Substitutions in a Nanobody Against a PadR N-terminal Domain Protein

Target, a PadR N-terminal domain protein from Bacillota: MDEKLIKTYVPMTETAFYILLSLMQPRHGYAITDNVKKMTKNRIVLGPGTIYGSLSKMKKDQLVAIIQEEKNRKIYQITELGKQVLRMEKSRIEELYTNSREASQHDEEGI
Starting nanobody: QVQLVESGGGLVQPGRSLRLSCAASGYDLSYAHVAWYRQAPGKQRELVASIGYSGRTKYADSVKGRFTISRDNGKNTVYLQMNSLKPEDTAVYYCNVRVDNYWGQGTQVTVSS

Folding the sequences together gives this model.
Amino acid sequence: MDEKLIKTYVPMTETAFYILLSLMQPRHGYAITDNVKKMTKNRIVLGPGTIYGSLSKMKKDQLVAIIQEEKNRKIYQITELGKQVLRMEKSRIEELYTNSREASQHDEEGI
Amino acid sequence: QVQLVESGGGLVQPGRSLRLSCAASGYDLSYAHVAWYRQAPGKQRELVASIGYSGRTKYADSVKGRFTISRDNGKNTVYLQMNSLKPEDTAVYYCNVRVDNYWGQGTQVTVSS
Repeated sequence: MDEKLIKTYVPMTETAFYILLSLMQPRHGYAITDNVKKMTKNRIVLGPGTIYGSLSKMKKDQLVAIIQEEKNRKIYQITELGKQVLRMEKSRIEELYTNSREASQHDEEGI
Repeated sequence: QVQLVESGGGLVQPGRSLRLSCAASGYDLSYAHVAWYRQAPGKQRELVASIGYSGRTKYADSVKGRFTISRDNGKNTVYLQMNSLKPEDTAVYYCNVRVDNYWGQGTQVTVSS
């Protein structure tokens, strides 16, 4: 794995994380907004500028790809490289949570 | 497309050593949480050792001081070095990646006179 890519995306923003998750299925930009809103129960509502700025950056870094283009609509999907980066981020988050629980267990007798 | 393949099992006498390997394809084991589990006939699968995102290791009490888990990112492989093997270590050993919960097919370890 490219170490520069890891430093850029592990950790990644919460916005990037949910965009990549949404692209486990092929989606256009509006569908990504809807999916992120649904997954976060309206906590995260992404504007067009944020969506397309994030997609442009992740496409340049080869984490997502355009798999279909019709008129003014591009359909994106996560790449295999994007999945590997996402898995590393998931592993980082899992360690953070585990360490937090162990610290609480020591301090509060395992609450 | 993700595949974990365990190897290095076999029949050995008590007190001997084995090194198990878990090689991955379609999954980068760098920074992954990888664990070795074992299952003896008629028993529940149990955690043996794990290595985490930062390389922090954990061991079951029954294997501490005898088993060592390690990771070689260059080979995309996790190892379990098993020293001072005992008959009670006899089991099928499985490699597991916690994120997305992938498992290998297992490798048999038999410790017997």

PadR proteins are bacterial transcription regulators. The nanobody sits mainly on a target helix running from Q84 to E102, with V10 of a target loop close by. This surface mixes charges: R87, K90 and R92 are positive, while E94, E95 and E102 are negative. Residues are numbered sequentially along each chain, not by an antibody scheme.

In the starting model, CDR1 of the binder reaches Q84, R87, M88 and S91. CDR2 covers V10, S91, R92 and E95 and extends to N99 and E102. CDR3 pairs R98 with E94 and D100 with R87 and K90. Structures and effects alike are computed from modelled interfaces; none has been measured at the bench. Each design below modifies the best one so far, called the baseline, and replaces it only if it is predicted to bind better.

Problem: Design 1 combines Y31L and A32P in CDR1. Binder Y31 packs against target M88 and its backbone hydrogen-bonds to S91; A32 makes only slight contact with S91. Can this loop take both substitutions?

Solution: Predicted affinity falls sharply, and the baseline stays. The model no longer places the binder with confidence, so there are no new contacts to read. Proline stiffens a backbone, which may disturb the loop, but the two effects cannot be separated.

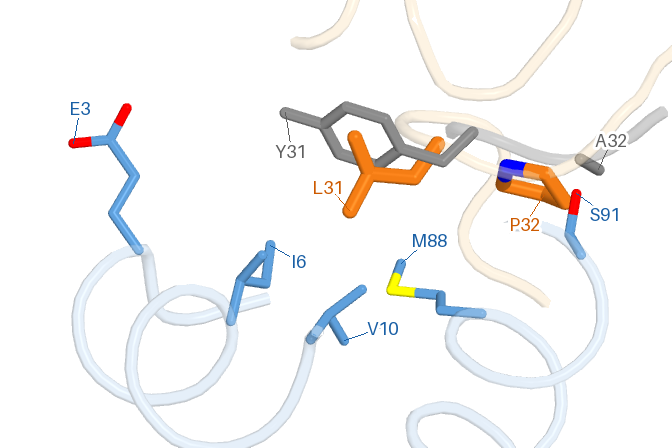
Close-up of Y31L and A32P, with old side chains gray, new ones orange, and target residues E3, I6, V10, M88 and S91 blue. Throughout, dashed lines are the polar contacts of just the one model drawn; the description keeps to bonds found in a majority of the models.

Problem: Design 2 pairs Y53H in CDR2 with R98K in CDR3. Y53 lies over V10, S91, R92 and E95 of the target, and R98 forms a salt bridge with E94. What happens when the ring shrinks and one positive residue replaces another?

Solution: The pair is expected to hurt badly, again without a reliable binding pose. K98 keeps its positive charge, so the smaller, more polar H53 is a plausible weak point, though this design does not isolate it.

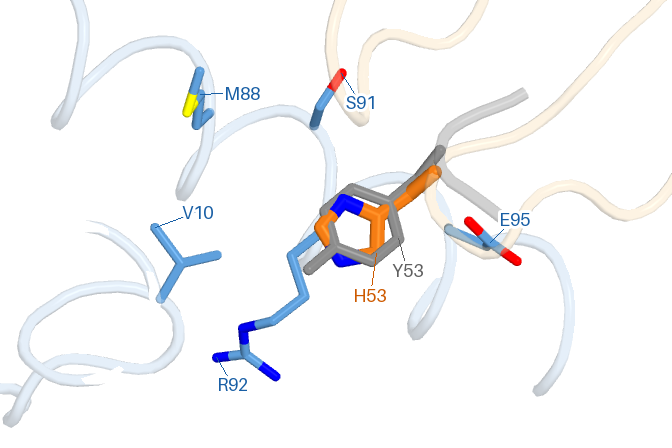
Close-up of Y53H beside target residues V10, M88, S91, R92 and E95.

Problem: Design 3 carries G26K and Y27M in CDR1. The backbone of G26 hydrogen-bonds to target Q84 and R87, and Y27 packs on R87. Does a long, flexible pair of side chains suit this edge?

Solution: This design is predicted to be strongly deleterious, and the modelled complex becomes uncertain. M27 lacks the aromatic ring that Y27 lays against R87, which may contribute.

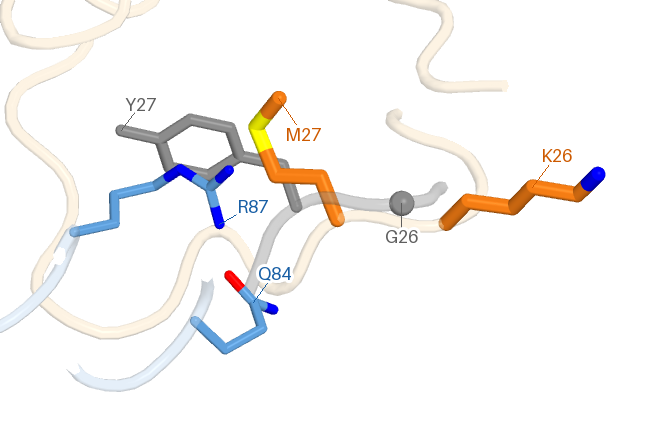
Close-up of Y27M and G26K with target residues Q84 and R87.

Problem: Design 4 joins R56T in CDR2 to V99L in CDR3. R56 hydrogen-bonds to target N99, while V99 of the binder packs on R87, K90 and S91. Are a shorter residue at 56 and a larger one at 99 tolerated?

Solution: Predicted affinity drops by a large margin, with no dependable placement of the binder. T56 is short and uncharged, so it probably cannot replace the reach of R56; the share owed to L99 is unknown.

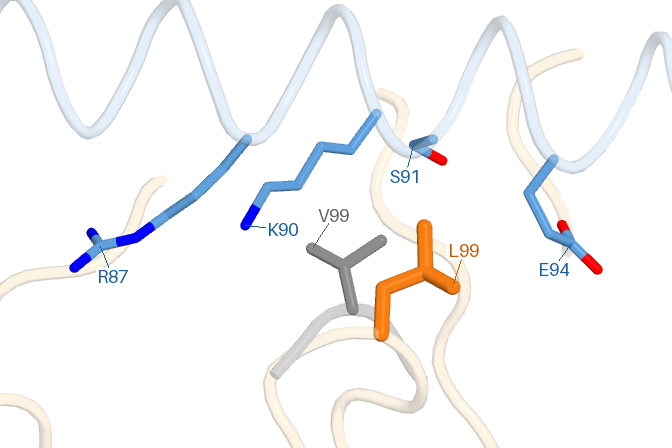
Close-up of V99L with target residues R87, K90, S91 and E94.

Problem: Design 5 introduces two acids, G26D in CDR1 and Y53E in CDR2. G26 offers its backbone to Q84 and R87, and Y53 covers V10, S91, R92 and E95. Can negative charge work at both places?

Solution: It is expected to hurt severely, and the model finds no trustworthy pose. E53 would bring a negative charge near target E95, so repulsion is a likely factor.

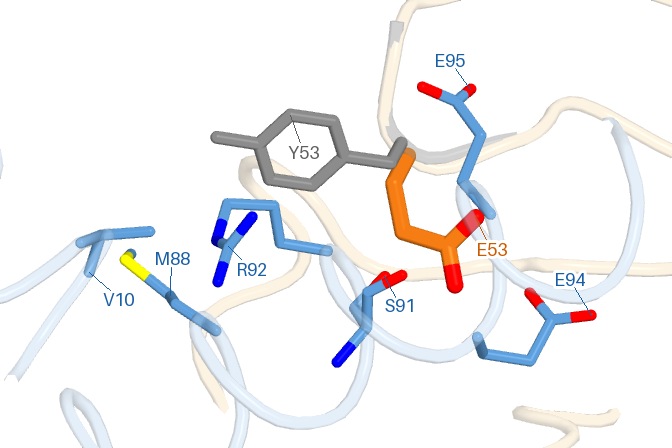
Close-up of Y53E, laid onto the earlier design's pose, with target residues V10, M88, S91, R92, E94 and E95.

Problem: Design 6 makes G52Y and Y59F, both in CDR2. G52 only grazes target E95, and Y59 has no steady contact with the target. Does a new ring at 52 change the interface?

Solution: Predicted affinity rises, and this design becomes the baseline. Y52 now packs on E95, and the unchanged H33 gains packing and a hydrogen bond with E94. The added surface at 52 probably helps; F59 still touches nothing steadily, so its part is unclear.

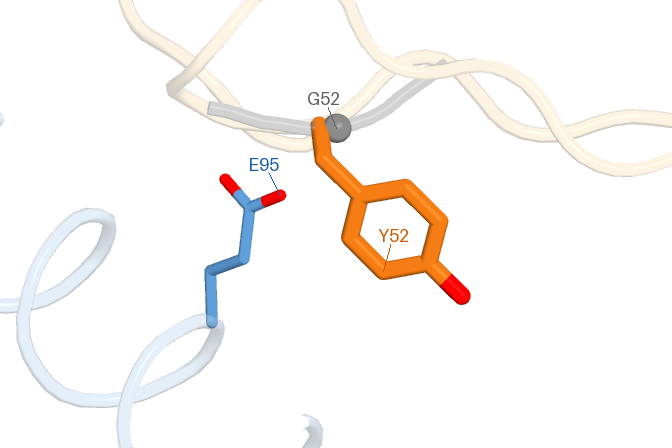
Close-up of G52Y with target residue E95.

Problem: Design 7 combines H33R in CDR1 with Y53V in CDR2. H33 packs on and hydrogen-bonds to target E94; Y53 packs on V10, S91 and R92, with a backbone hydrogen bond to E95. Would a positive charge at 33 offset a smaller residue at 53?

Solution: No: the design is predicted to be far worse, and its pose is unreliable. V53 has much less surface than a tyrosine ring, a likely handicap, and any attraction between R33 and E94 does not rescue the pair.

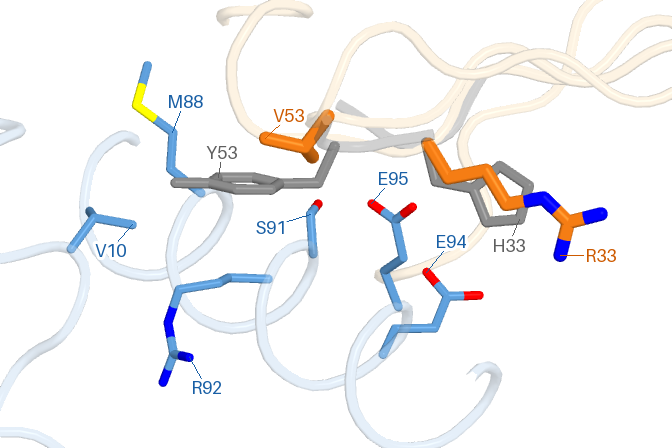
Close-up of Y53V and H33R, laid onto the earlier design's pose, with target residues V10, M88, S91, R92, E94 and E95.

Problem: Design 8 carries G26R in CDR1 and Y53F in CDR2. G26 binds Q84 and R87 through its backbone, and Y53 packs on V10, S91 and R92. What follows from adding a charge at 26 and removing a hydroxyl at 53?

Solution: The pair is predicted to be beneficial and is carried forward as the baseline. R26 keeps the backbone bonds and adds a salt bridge to target E80, while F53 keeps the packing of Y53. Opposite charges plausibly favor R26, but the gain cannot be divided between the two.

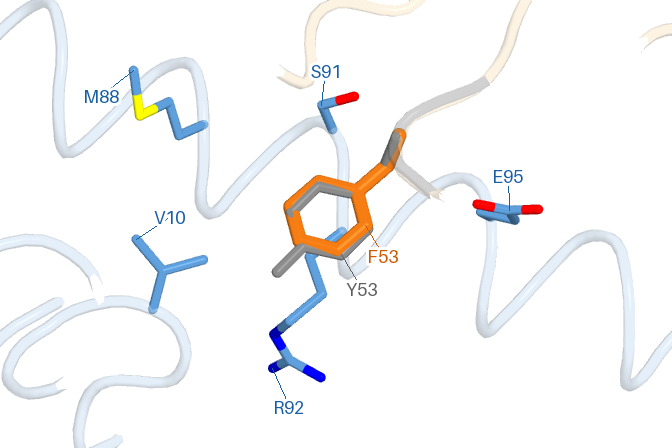
Close-up of Y53F with target residues V10, M88, S91, R92 and E95.

Problem: Design 9 places A32L and V34T in CDR1. A32 barely meets target S91, and V34 has no steady contact. Does a larger side chain at 32 find something to hold?

Solution: Predicted affinity is essentially unchanged, so the baseline remains. L32 does pack on R87 and M88, but R26 loses its contacts with E80, Q84 and R87. Gain and loss may cancel.

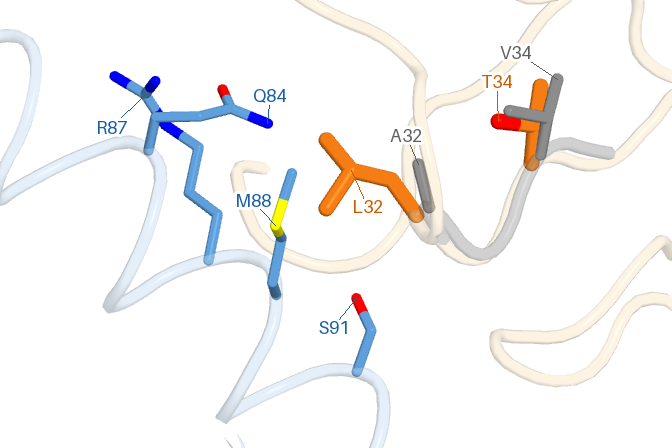
Close-up of A32L and V34T with target residues Q84, R87, M88 and S91.

Problem: Design 10 tests Y31N in CDR1 with Y102I in CDR3. Y31 packs on target I6 and M88 and hydrogen-bonds to S91 through its backbone; Y102 lightly touches R87. Can the interface spare both rings?

Solution: The substitutions are expected to hurt greatly, leaving no secure pose. N31 is small and polar, a poor match for the nonpolar I6 and M88, although Y102I may also matter.

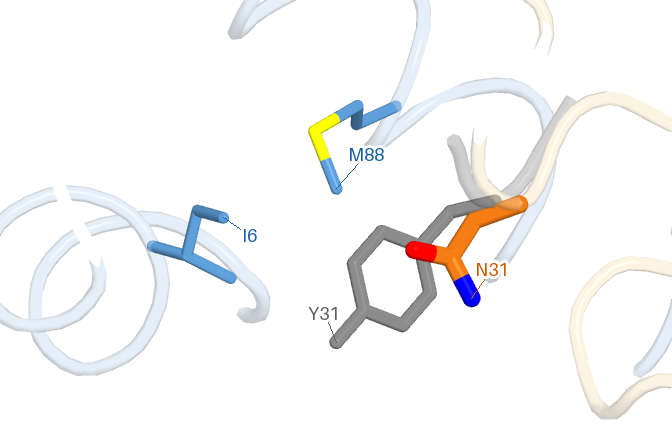
Close-up of Y31N with target residues I6 and M88.

Problem: Design 11 unites H33I in CDR1 and R56Q in CDR2. H33 packs on and hydrogen-bonds to E94, and its backbone bonds to S91. R56 hydrogen-bonds to N99 and forms a salt bridge with E102. Can less polar, less charged residues do these jobs?

Solution: Predicted affinity falls heavily. I33 still packs on S91 and E94 but makes no hydrogen bond, and Q56 bonds to E95 and N99 without a salt bridge. The lost polar and charged contacts likely weigh on the design, as may the loss of R26's contacts.

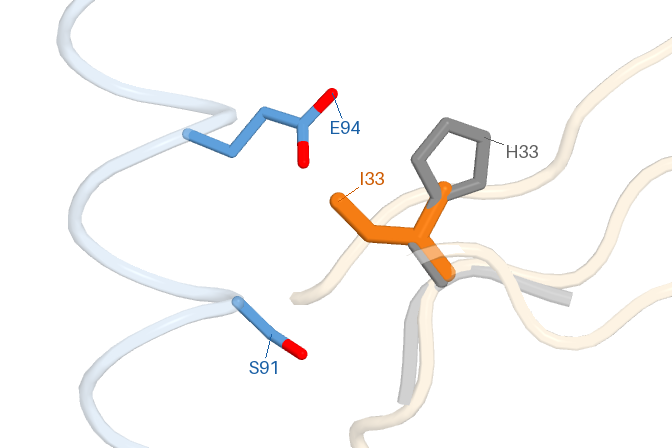
Close-up of H33I with target residues S91 and E94.

Problem: Design 12 brings D28I in CDR1 and Y52F in CDR2. D28 packs on target M88 and bonds to Q84 through its backbone, while Y52 packs on E95. What does a nonpolar residue do at 28?

Solution: The design is predicted to be beneficial and becomes the baseline. I28 packs on M1, Q84 and M88 and keeps its backbone bond; F52 still packs on E95. Nonpolar I28 probably suits the two methionines, though D100 loses its salt bridge with R87.

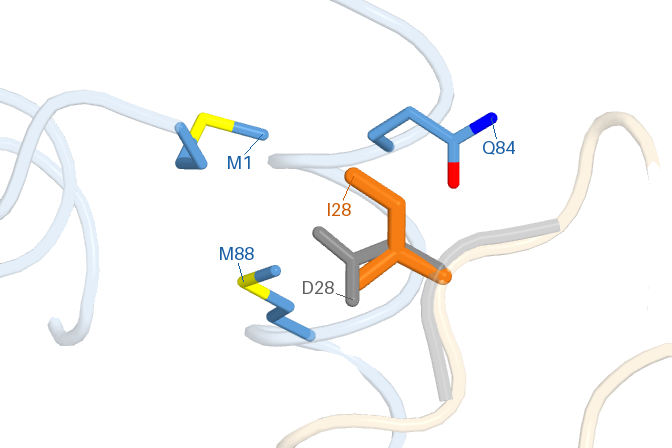
Close-up of D28I with target residues M1, Q84 and M88.

Problem: Design 13 contains F53L in CDR2 and V99F in CDR3. F53 packs on V10, S91 and R92 with a backbone bond to E95, and V99 packs on K90 and E94. Can the bulk move from one loop to the other?

Solution: This is expected to hurt strongly. L53 loses V10 and the bond to E95, while F99 adds packing on S91. The missing ring at 53 is a reasonable suspect, but F99 also shifts the neighborhood.

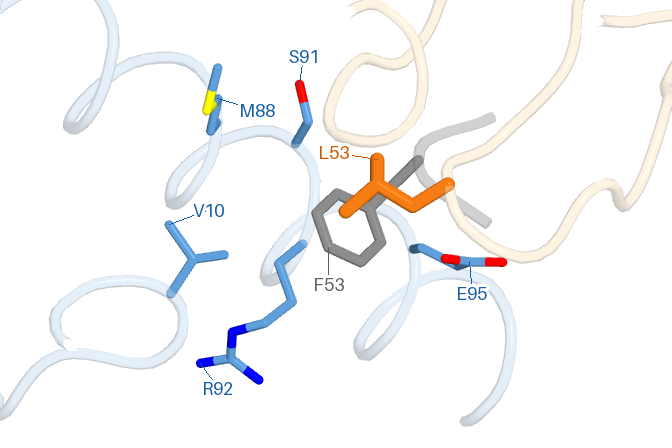
Close-up of F53L with target residues V10, M88, S91, R92 and E95.

Problem: Design 14 sets H33K in CDR1 beside F53M in CDR2. H33 contacts S91 and E94, and F53 covers V10, S91 and R92. Will a long, flexible nonpolar residue stand in for the ring?

Solution: Predicted affinity collapses, and the binder's position is no longer confident. M53 is nonpolar but not aromatic, which may explain part of the loss; K33 could account for the rest.

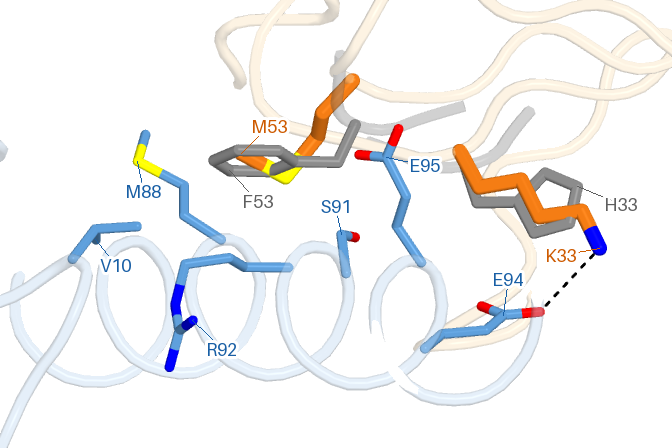
Close-up of F53M and H33K with target residues V10, M88, S91, R92, E94 and E95.

Problem: Design 15 returns two positions to their starting residues, I28D in CDR1 and F53Y in CDR2. I28 packs on M1, Q84 and M88; F53 packs on V10, S91 and R92. Does the baseline depend on these residues?

Solution: The reversal is predicted to be deleterious, though less drastically than many designs above. Y53 keeps every contact of F53, while D28 loses M1. That points toward the nonpolar I28, without proving it.

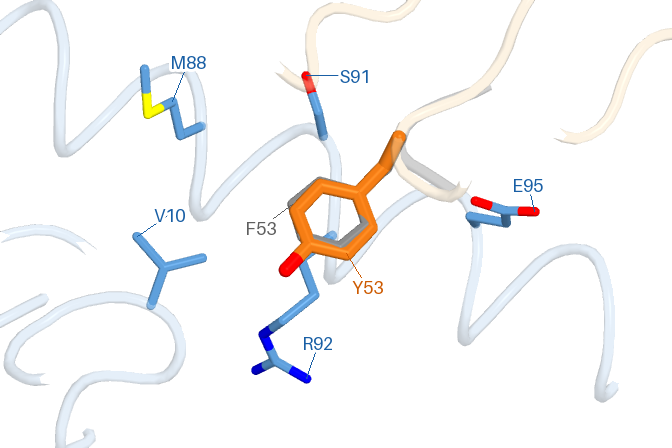
Close-up of F53Y with target residues V10, M88, S91, R92 and E95.

Problem: Design 16 joins I28S and A32L in CDR1. I28 packs on M1, Q84 and M88, and A32 just brushes S91. Can packing at 32 make up for a small polar residue at 28?

Solution: The pair is predicted to be neutral, and the baseline stands. S28 touches only Q84, but L32 packs on R87 and M88, which may compensate.

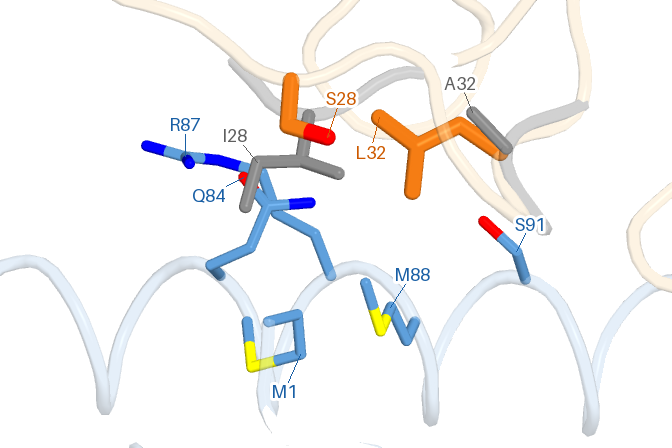
Close-up of I28S and A32L with target residues M1, Q84, R87, M88 and S91.

The best design overall is therefore the baseline set by Design 12. It carries G26R, D28I, G52F, Y53F and Y59F relative to the start, and its predicted affinity is far higher.

Final nanobody: QVQLVESGGGLVQPGRSLRLSCAASRYILSYAHVAWYRQAPGKQRELVASIFFSGRTKFADSVKGRFTISRDNGKNTVYLQMNSLKPEDTAVYYCNVRVDNYWGQGTQVTVSS

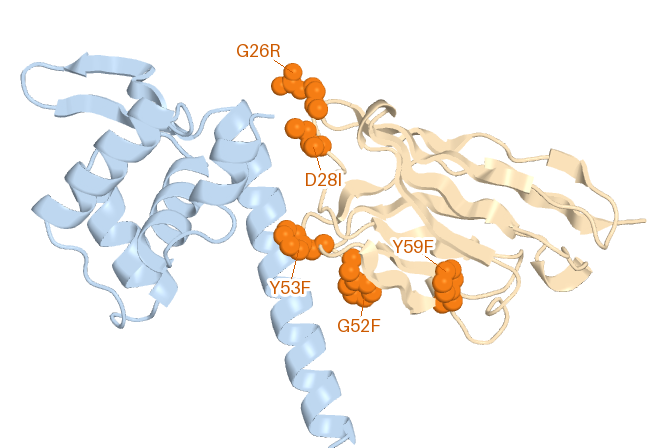
The whole final complex, with the target pale blue, the binder pale orange, and side chains that differ from the start as orange spheres.

What does this target want from a binder? The predictions favor a large aromatic residue at 53, over V10, S91 and R92: F and Y appear in the better designs, whereas H, E, V, L and M all accompany large losses, each alongside another substitution. An aromatic residue at 52 against E95 is also favored. At 26, R can reach E80, but K and D fare badly in their pairs, so positive charge alone is no guarantee. At 28, nonpolar I suits M1 and M88, though S is tolerated when L32 is present.

The predictions also favor keeping Y31 near I6 and M88, H33 near E94, and R56 near E95 and E102; every design that replaces one of them does much worse, always with a second substitution. K58 pairs with E102 and D100 with K90, but neither is varied. V99 is best left alone, since both L and F coincide with large losses. Avoid acids near E95, and avoid trading the ring at 53 for a smaller or flexible side chain.